Side-chain requirements of a minibinder for a protein-serine/threonine phosphatase

A surface that combines exposed strand backbone with nonpolar patches poses two chemical problems at once: its amides need well-aligned hydrogen-bond partners, and its hydrophobic side chains need a close-fitting cover. The site studied here, on a protein-serine/threonine phosphatase from jawed vertebrates, presented both. All structures and outcomes below are a structural model's predictions, plausible but untested by experiment.

Target sequence: WTFYLLYIIQYQTVRYDILPLSTISRNRLNTVKRKILVLDLDETLIHSHHDGVLRPTVRPGTPPDFILKVVIDKHPVRFFVHKRPHVDFFLEVVSQWYELVVFTASMEIYGSAVADKLDNNKGFLKRRYYRQHCTLDSGSYIKDLSVVHDDLSSIVILDNSPGAYRSHPGKTRPDFRAV

Starting binder: SKNGPIFLQIPKWTDNPYYYITVIYLLILIKFTPIKKAIFGLEGDEEAEANFDRLLEELTKDLEKIIDEADEDSDIDAVIEEMSKTAKEYIKKL

Predicted complex (target, then binder):
């Protein structure tokens, strides 16, 4: 199925290359910039559980892709982390099209370790935001996307939580939401 | 800009292989929209923006339907081919 994705990318590229473009259109294309893809971690790119918690999400006996040891409140905690299927392929593909930014409601000490393992020294995941960059509202952490870019229309968010982002009061148009 | 971000909501972690494929096809549509607008001089055109939002929503629904109709006995390559053909039709409509 990787070949079907590569075929669609090649098809789109060829279609634009064969269209006759005016000088004005070519000049406009030169100003088009990459959008920013803001990536959640937990339940979006990985599934994680800690010592003594059995999660029904993975089949019993499935080995974790990696284990993190994190000190929280002076106590060592182990996190058993399972990658979402094809996440490495996904990151490799979308890093070519978007500027990738990690934004997690998790603690930095945990989230940075997860992001480091996902990046695997490839340099895809350099910009990272954590719990301290969220606004706590009624017990929920809301991601403050203004720290990422001041033009929110430049941002695409991939997240599992419907409440991860909330529209800024005073906006004249609703956010687009899909999937 | 007056427009907010595009929010792609993915289901919680699952071993279903189709959700990243869906997201990749939506991200292709999102990536090429400003390119198409630049080619046709449609930057800031409200009708073009509404058309893009409609195409993105419709593609999402069509891909979800293909995923919902698939089961453990489905041929994975055939499901992905149907998703690919569907995405190509929407890219043509941009």
């Amino acid at each position: 199925w990787t070949f079907y994705l590569l075929y669609i990318i090649q098809y789109q590229t060829v279609r634009y290359d064969i269209l006759p473009l005016s000088t004005i259109s070519r000049n406009r294309l030169n100003t088009v910039k990459r959008k920013i893809l803001v990536l959640d971690l937990d339940e979006t790119l990985i599934h994680s559980h800690h010592d003594g918690v059995l999660r029904p999400t993975v089949r019993p006996g499935t080995p974790p892709d990696f284990i993190l040891k994190v000190v929280i409140d002076k106590h060592p905690v182990r996190f058993f982390v399972h990658k979402r299927p094809h996440v490495d392929f996904f990151l490799e593909v979308v890093s070519q099209w978007y500027e990738l930014v990690v934004f997690t409601a998790s603690m930095e000490i945990y989230g940075s370790a997860v992001a480091d393992k996902l990046d695997n020294n490839k340099g895809f995941l350099k910009r990272r935001y954590y719990r301290q960059h969220c606004t706590l509202d009624s017990g929920s952490y809301i991601k403050d996307l203004s720290v990422v870019h001041d033009d929110l229309s430049s941002i695409v968010i991939l997240d599992n939580s419907p409440g991860a982002y909330r529209s800024h009061p005073g906006k004249t148009r609703p956010d687009f939401r899909a999937v | 800009s007056k427009n907010g971000p595009i929010f792609l909501q993915i289901p919680k972690w699952t071993d279903n292989p189709y959700y990243y494929i869906t997201v990749i096809y939506l991200l292709i549509l999102i990536k090429f929209t400003p390119i198409k607008k630049a080619i046709f001089g449609l930057e800031g055109d409200e009708e073009a923006e509404a058309n893009f939002d409609r195409l993105l929503e419709e593609l999402t629904k069509d891909l979800e339907k293909i995923i919902d109709e698939a089961d453990e006995d489905s041929d994975i390559d055939a499901v992905i081919e149907e998703m690919s053909k569907t995405a190509k039709e929407y890219i043509k409509k941009l």

The 94-residue binder laid a short strand along target residues Ile155 to Asp159, while its first helix covered target Phe90, Trp97 and Tyr98. Each variant was made from, and compared with, the current lead, initially this starting design. Mutations always refer to the binder.

1. The I30L/T60N variant was predicted to lose much of the current lead's binding strength. In the first helix, Ile30 had rested on target Lys35 and Val156, whereas Leu30 met target Leu37, Phe90, Trp97 and Tyr98. In the second, Asn60 gave up threonine's packing on target Ala178 and Val179. The binder shifted and its strand lost hold of target Phe176, which may have outweighed the new aromatic contacts.

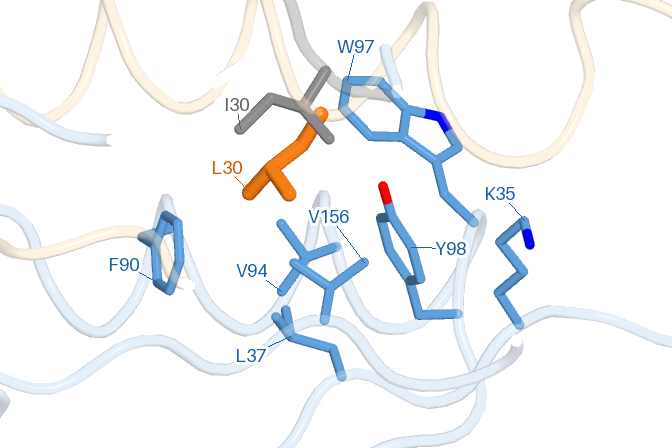
I30L near target Lys35, Trp97, Tyr98 and Val156, with the old side chain gray, the new one orange and target residues blue. Only one of the repeated predictions is pictured each time, with dashes for its possible hydrogen bonds; some don't hold up in repeat predictions, and the text doesn't count them.

2. Against the current lead, L8Y/I39L likely lost heavily on binding. In the strand, Tyr8 kept leucine's contact with target Val156 and reached target Arg173. Leu39, however, only grazed the target where Ile39 had packed against its Tyr16, Leu21 and Leu29. Either the aromatic bulk or the altered branching could have displaced the binder.

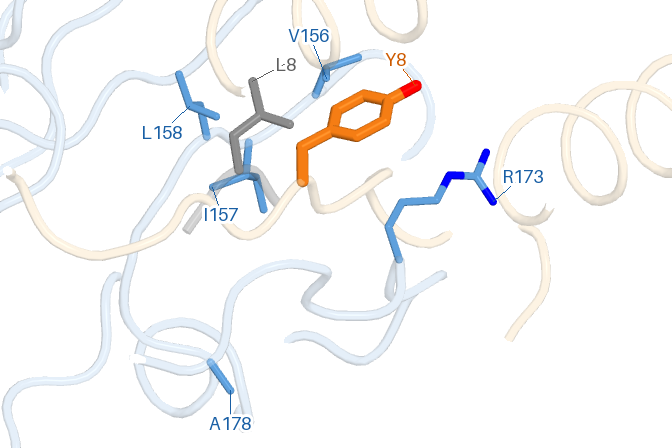
L8Y with target Val156, Ile157, Leu158 and Arg173.

3. With L8Q, the binder's engagement with the target was expected to be severely impaired. Leu8 had covered target Val156 and formed backbone hydrogen bonds with target Ile157 and Asp159; the variant could not be placed reliably. A polar amide was probably costly to bury beside this hydrophobic strand.

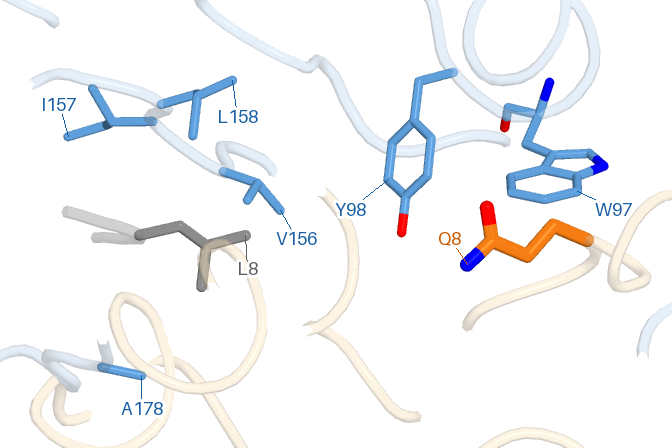
L8Q, overlaid on the earlier design's pose, with target Val156, Ile157 and Leu158.

4. The P5D/L56D mutations greatly decreased predicted affinity. Pro5, just before the strand, had nestled among target Leu145, Leu152, Ile155 and Tyr165, and Leu56, in the second helix, had lain against target Phe176. No dependable binding arrangement emerged. Both mutations brought carboxylates to nonpolar surfaces, where shedding water is expensive, so either might have been responsible.

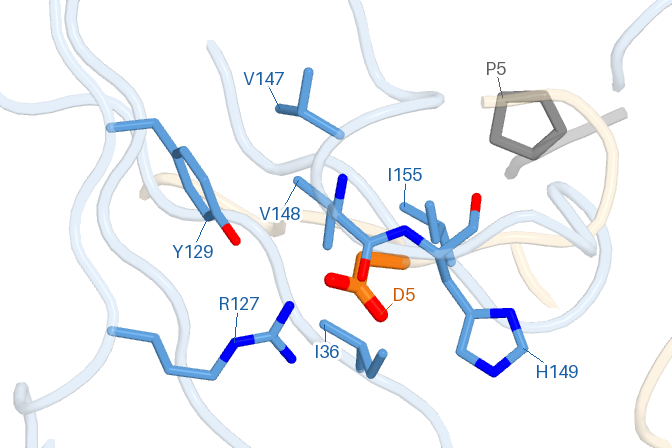
P5D, overlaid on the earlier design's pose, with target Val147, His149 and Ile155.

5. Relative to the current lead, P5F seemed to disfavor complex formation. Phe5 retained proline's three aliphatic partners but exchanged target Tyr165 for Ile157 and Pro174. The backbone hydrogen bonds of binder Phe7 moved from target Phe176 and Ala178 to Arg177, suggesting that the larger ring fitted only by disturbing the strand pairing.

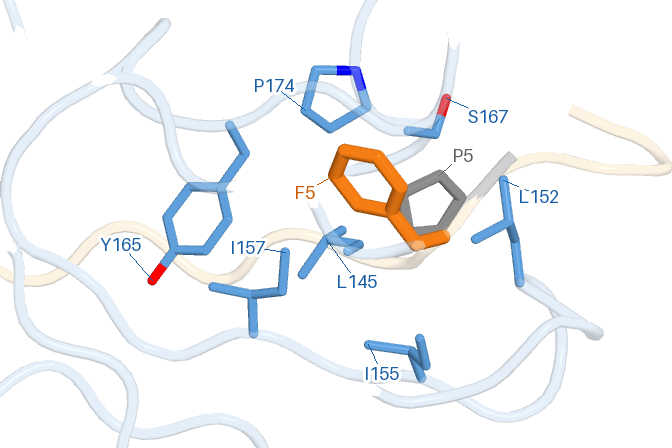
P5F with target Leu145, Leu152, Ile155 and Tyr165, the old binder overlaid on the new pose.

6. The modelled interaction of G4L/L8M was far weaker than that of the current lead. Loop residue 4 hardly met the target as either glycine or leucine, and Met8 preserved the contacts of Leu8. Nevertheless, the binder moved, and its Ile6 and Phe7 lost their interactions with target Phe176. Reduced loop flexibility or a poorer methionine fit could explain this.

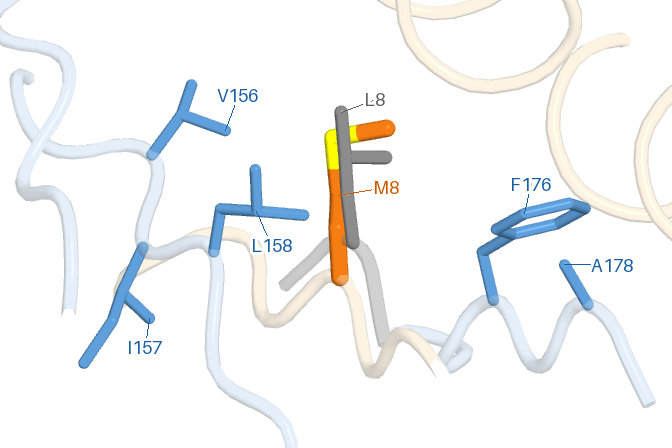
L8M with target Val156, Ile157, Leu158 and Phe176.

7. I21V/K36N likely lost to the current lead on binding by a wide margin. In the first helix, Ile21 had packed against target Trp1 and Lys36 against target Tyr16. Neither shorter replacement kept a stable contact, and the binder shifted. Both positions may have needed their length to reach these aromatic rings.

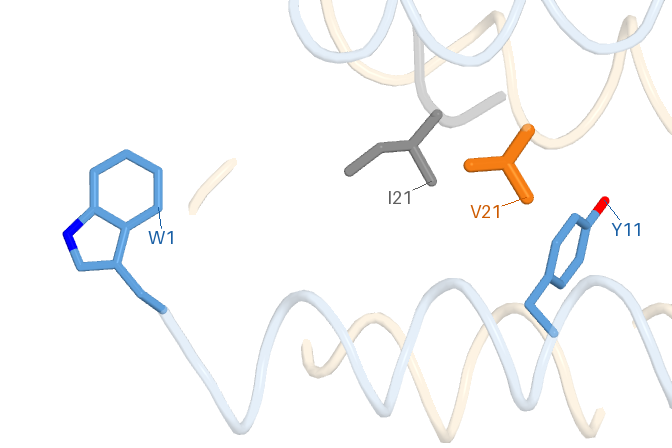
I21V with target Trp1 and Tyr11.

8. When the binder took on E64N, its predicted engagement with the target was enhanced. Both side chains at this second-helix position only brushed target Val179, so the contacts did not explain the gain, although removing a negative charge may have helped. This variant became the current lead.

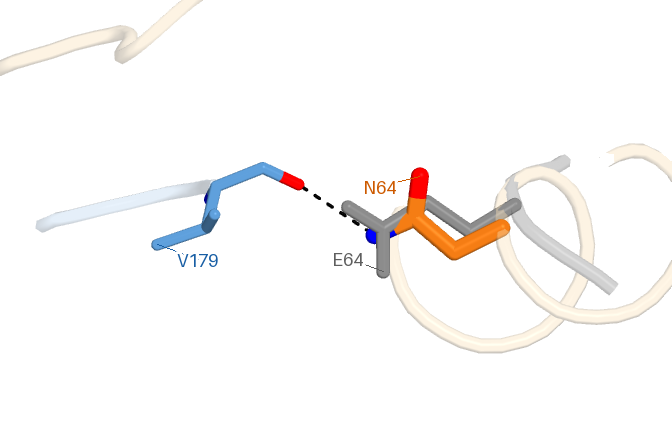
E64N beside target Val179.

9. K31V/E43K sharply decreased computed affinity. Lys31, in the first helix, had spanned target Trp97 and Tyr98, with a hydrogen bond from its backbone to the latter; Val31 reached only Trp97. The charge reversal at loop position 43 removed a marginal contact with target Arg28. A short, branched side chain may have covered the aromatic pair poorly, but repulsion from the arginine could also have contributed.

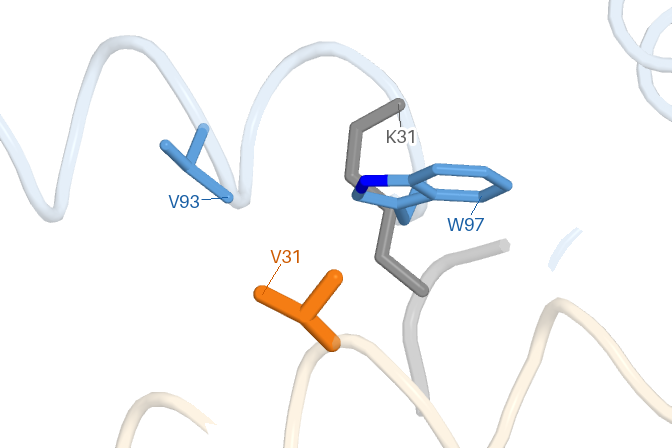
K31V with target Val93 and Trp97, the old binder overlaid on the new pose.

10. K2W seemed to disfavor complex formation strongly. Lys2, in the amino-terminal loop, had no persistent partner, whereas Trp2 lay against target Ser167 and Lys171 to Pro174. The binder shifted, and its Trp13 and Tyr20 lost hydrogen bonds to target Glu43 and Thr44, respectively. The added peripheral contact apparently came at the expense of established anchors.

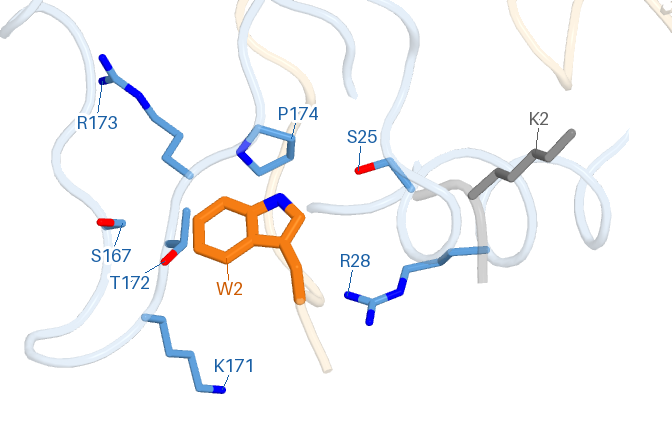
K2W with target Ser167, Lys171, Arg173 and Pro174, the old binder overlaid on the new pose.

11. The P5V/N64S variant lost considerable predicted strength against the current lead. Val5 kept all of proline's partners, while Ser64 lost the glancing contact with target Val179. The first helix nonetheless gave up packing on target Trp97 and Tyr98. Local contacts offered little explanation, though proline's backbone restraint may have mattered.

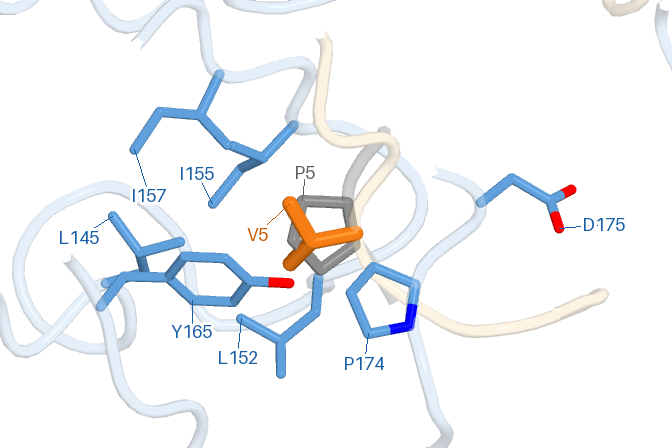
P5V with target Leu145, Leu152, Ile155 and Tyr165.

12. Against the current lead, Y25R/K92R likely lost badly on binding. Tyr25, in the first helix, had only skimmed target Tyr4, and Arg25 found no lasting partner; neither did lysine or arginine at position 92 in the third helix. The binder moved, breaking the salt bridge from its Asp53 to target Arg173, but the mutated residues' contacts did not reveal why.

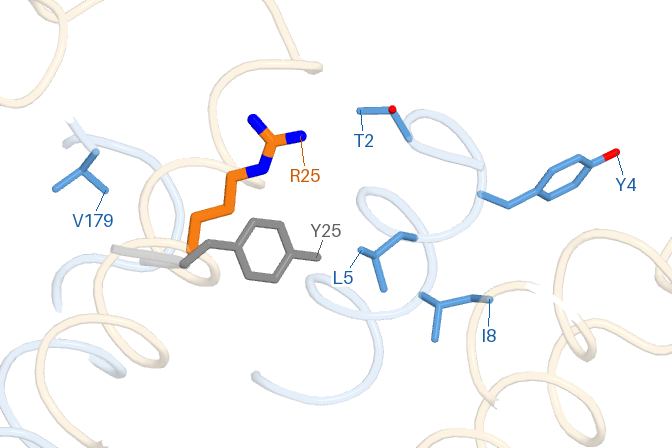
Y25R with target Tyr4, Leu5 and Ile8.

13. With V23Y/I24E, engagement was expected to be greatly impaired. In the first helix, Val23 had packed against target Phe90 and Leu158, and Ile24 against target Phe90 and Trp97. In the shifted complex, Tyr23 met target Tyr16 instead and Glu24 had no stable partner. This hydrophobic patch probably resisted the added bulk, the charge, or both.

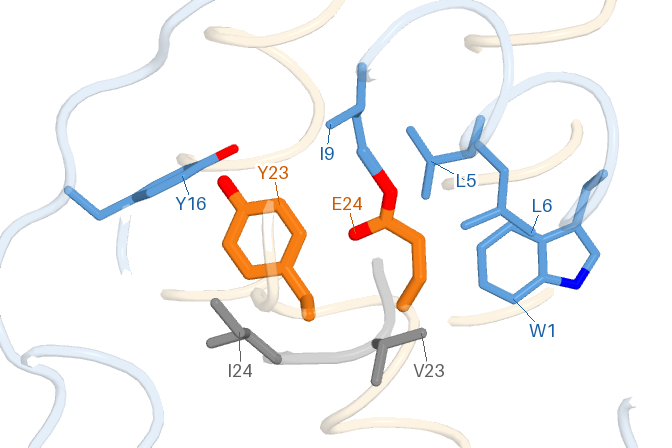
V23Y/I24E with target Trp1, Leu5, Ile9 and Tyr16, the old binder overlaid on the new pose.

14. The K12S/K31H mutations increased predicted affinity. In the loop after the strand, Ser12 gave up lysine's packing on target Glu43 and Asn160 and only grazed target Arg84. His31 kept the contacts with target Trp97 and Tyr98 that valine had partly lost, and binder Phe32 gained packing on target Tyr16. An imidazole plausibly suited the aromatic pair, although neither mutation was tested alone. Both were carried into the new current lead.

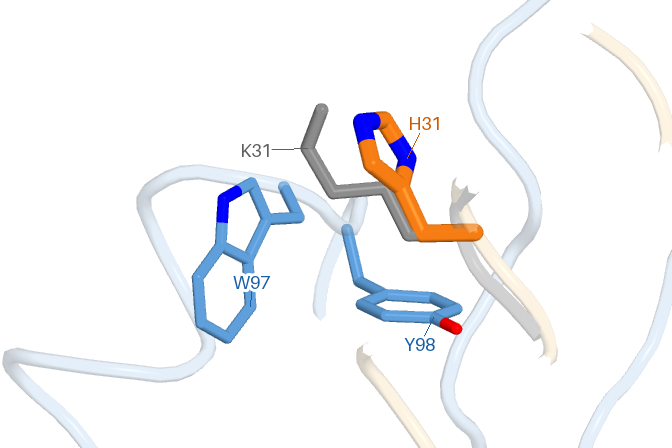
K31H with target Trp97 and Tyr98.

15. Relative to the current lead, K2A seemed to leave complex formation essentially unaffected. Lys2 had brushed target Lys171, and Ala2 brushed target Ser153. Unlike tryptophan, alanine presumably offered too little surface to draw the binder elsewhere. The current lead was retained.

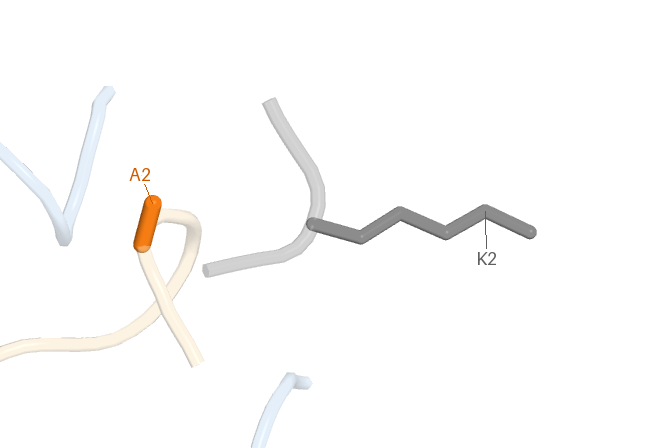
K2A, with the old binder overlaid on the new pose and no target residue near enough to draw.

The best design overall was variant 14, carrying K12S/K31H/E64N. It was predicted to bind far better than the starting design, with a confidently modelled interface in which Asn64 hydrogen-bonded to the backbone of target Val179.

Final binder: SKNGPIFLQIPSWTDNPYYYITVIYLLILIHFTPIKKAIFGLEGDEEAEANFDRLLEELTKDLNKIIDEADEDSDIDAVIEEMSKTAKEYIKKL

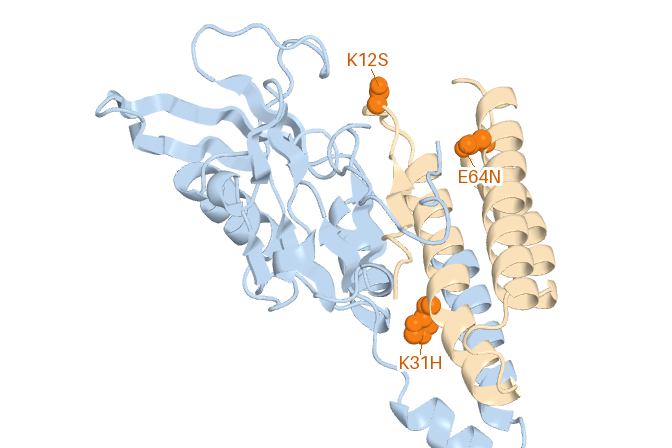
The final complex, with the target pale blue, the binder pale orange and side chains differing from the start as orange spheres.

For this target, the predictions favored a strand, binder Ile6 to Gln9, that paired with target Ile155 to Asp159 and also hydrogen-bonded to target Phe176 and Ala178. They favored proline at binder position 5, against target Leu145, Leu152, Ile155 and Tyr165, and leucine at position 8, over target Val156. Binder Phe7, Trp13 and Tyr20 supplied broad aromatic contacts, although they were never mutated.

Along the first helix, the preferred designs kept aliphatic residues at positions 21, 23, 24, 30 and 39. At position 31 they had a side chain able to span target Trp97 and Tyr98, with histidine favored alongside Ser12. Most of these preferences rested on paired mutations and were correspondingly tentative. In the second helix, neutral asparagine was preferred to glutamate at position 64. The predictions argued against polar or charged groups on the nonpolar patches, shortened side chains that lost their aromatic partners, and bulk at positions 2 or 5 that gained contacts while displacing the binder.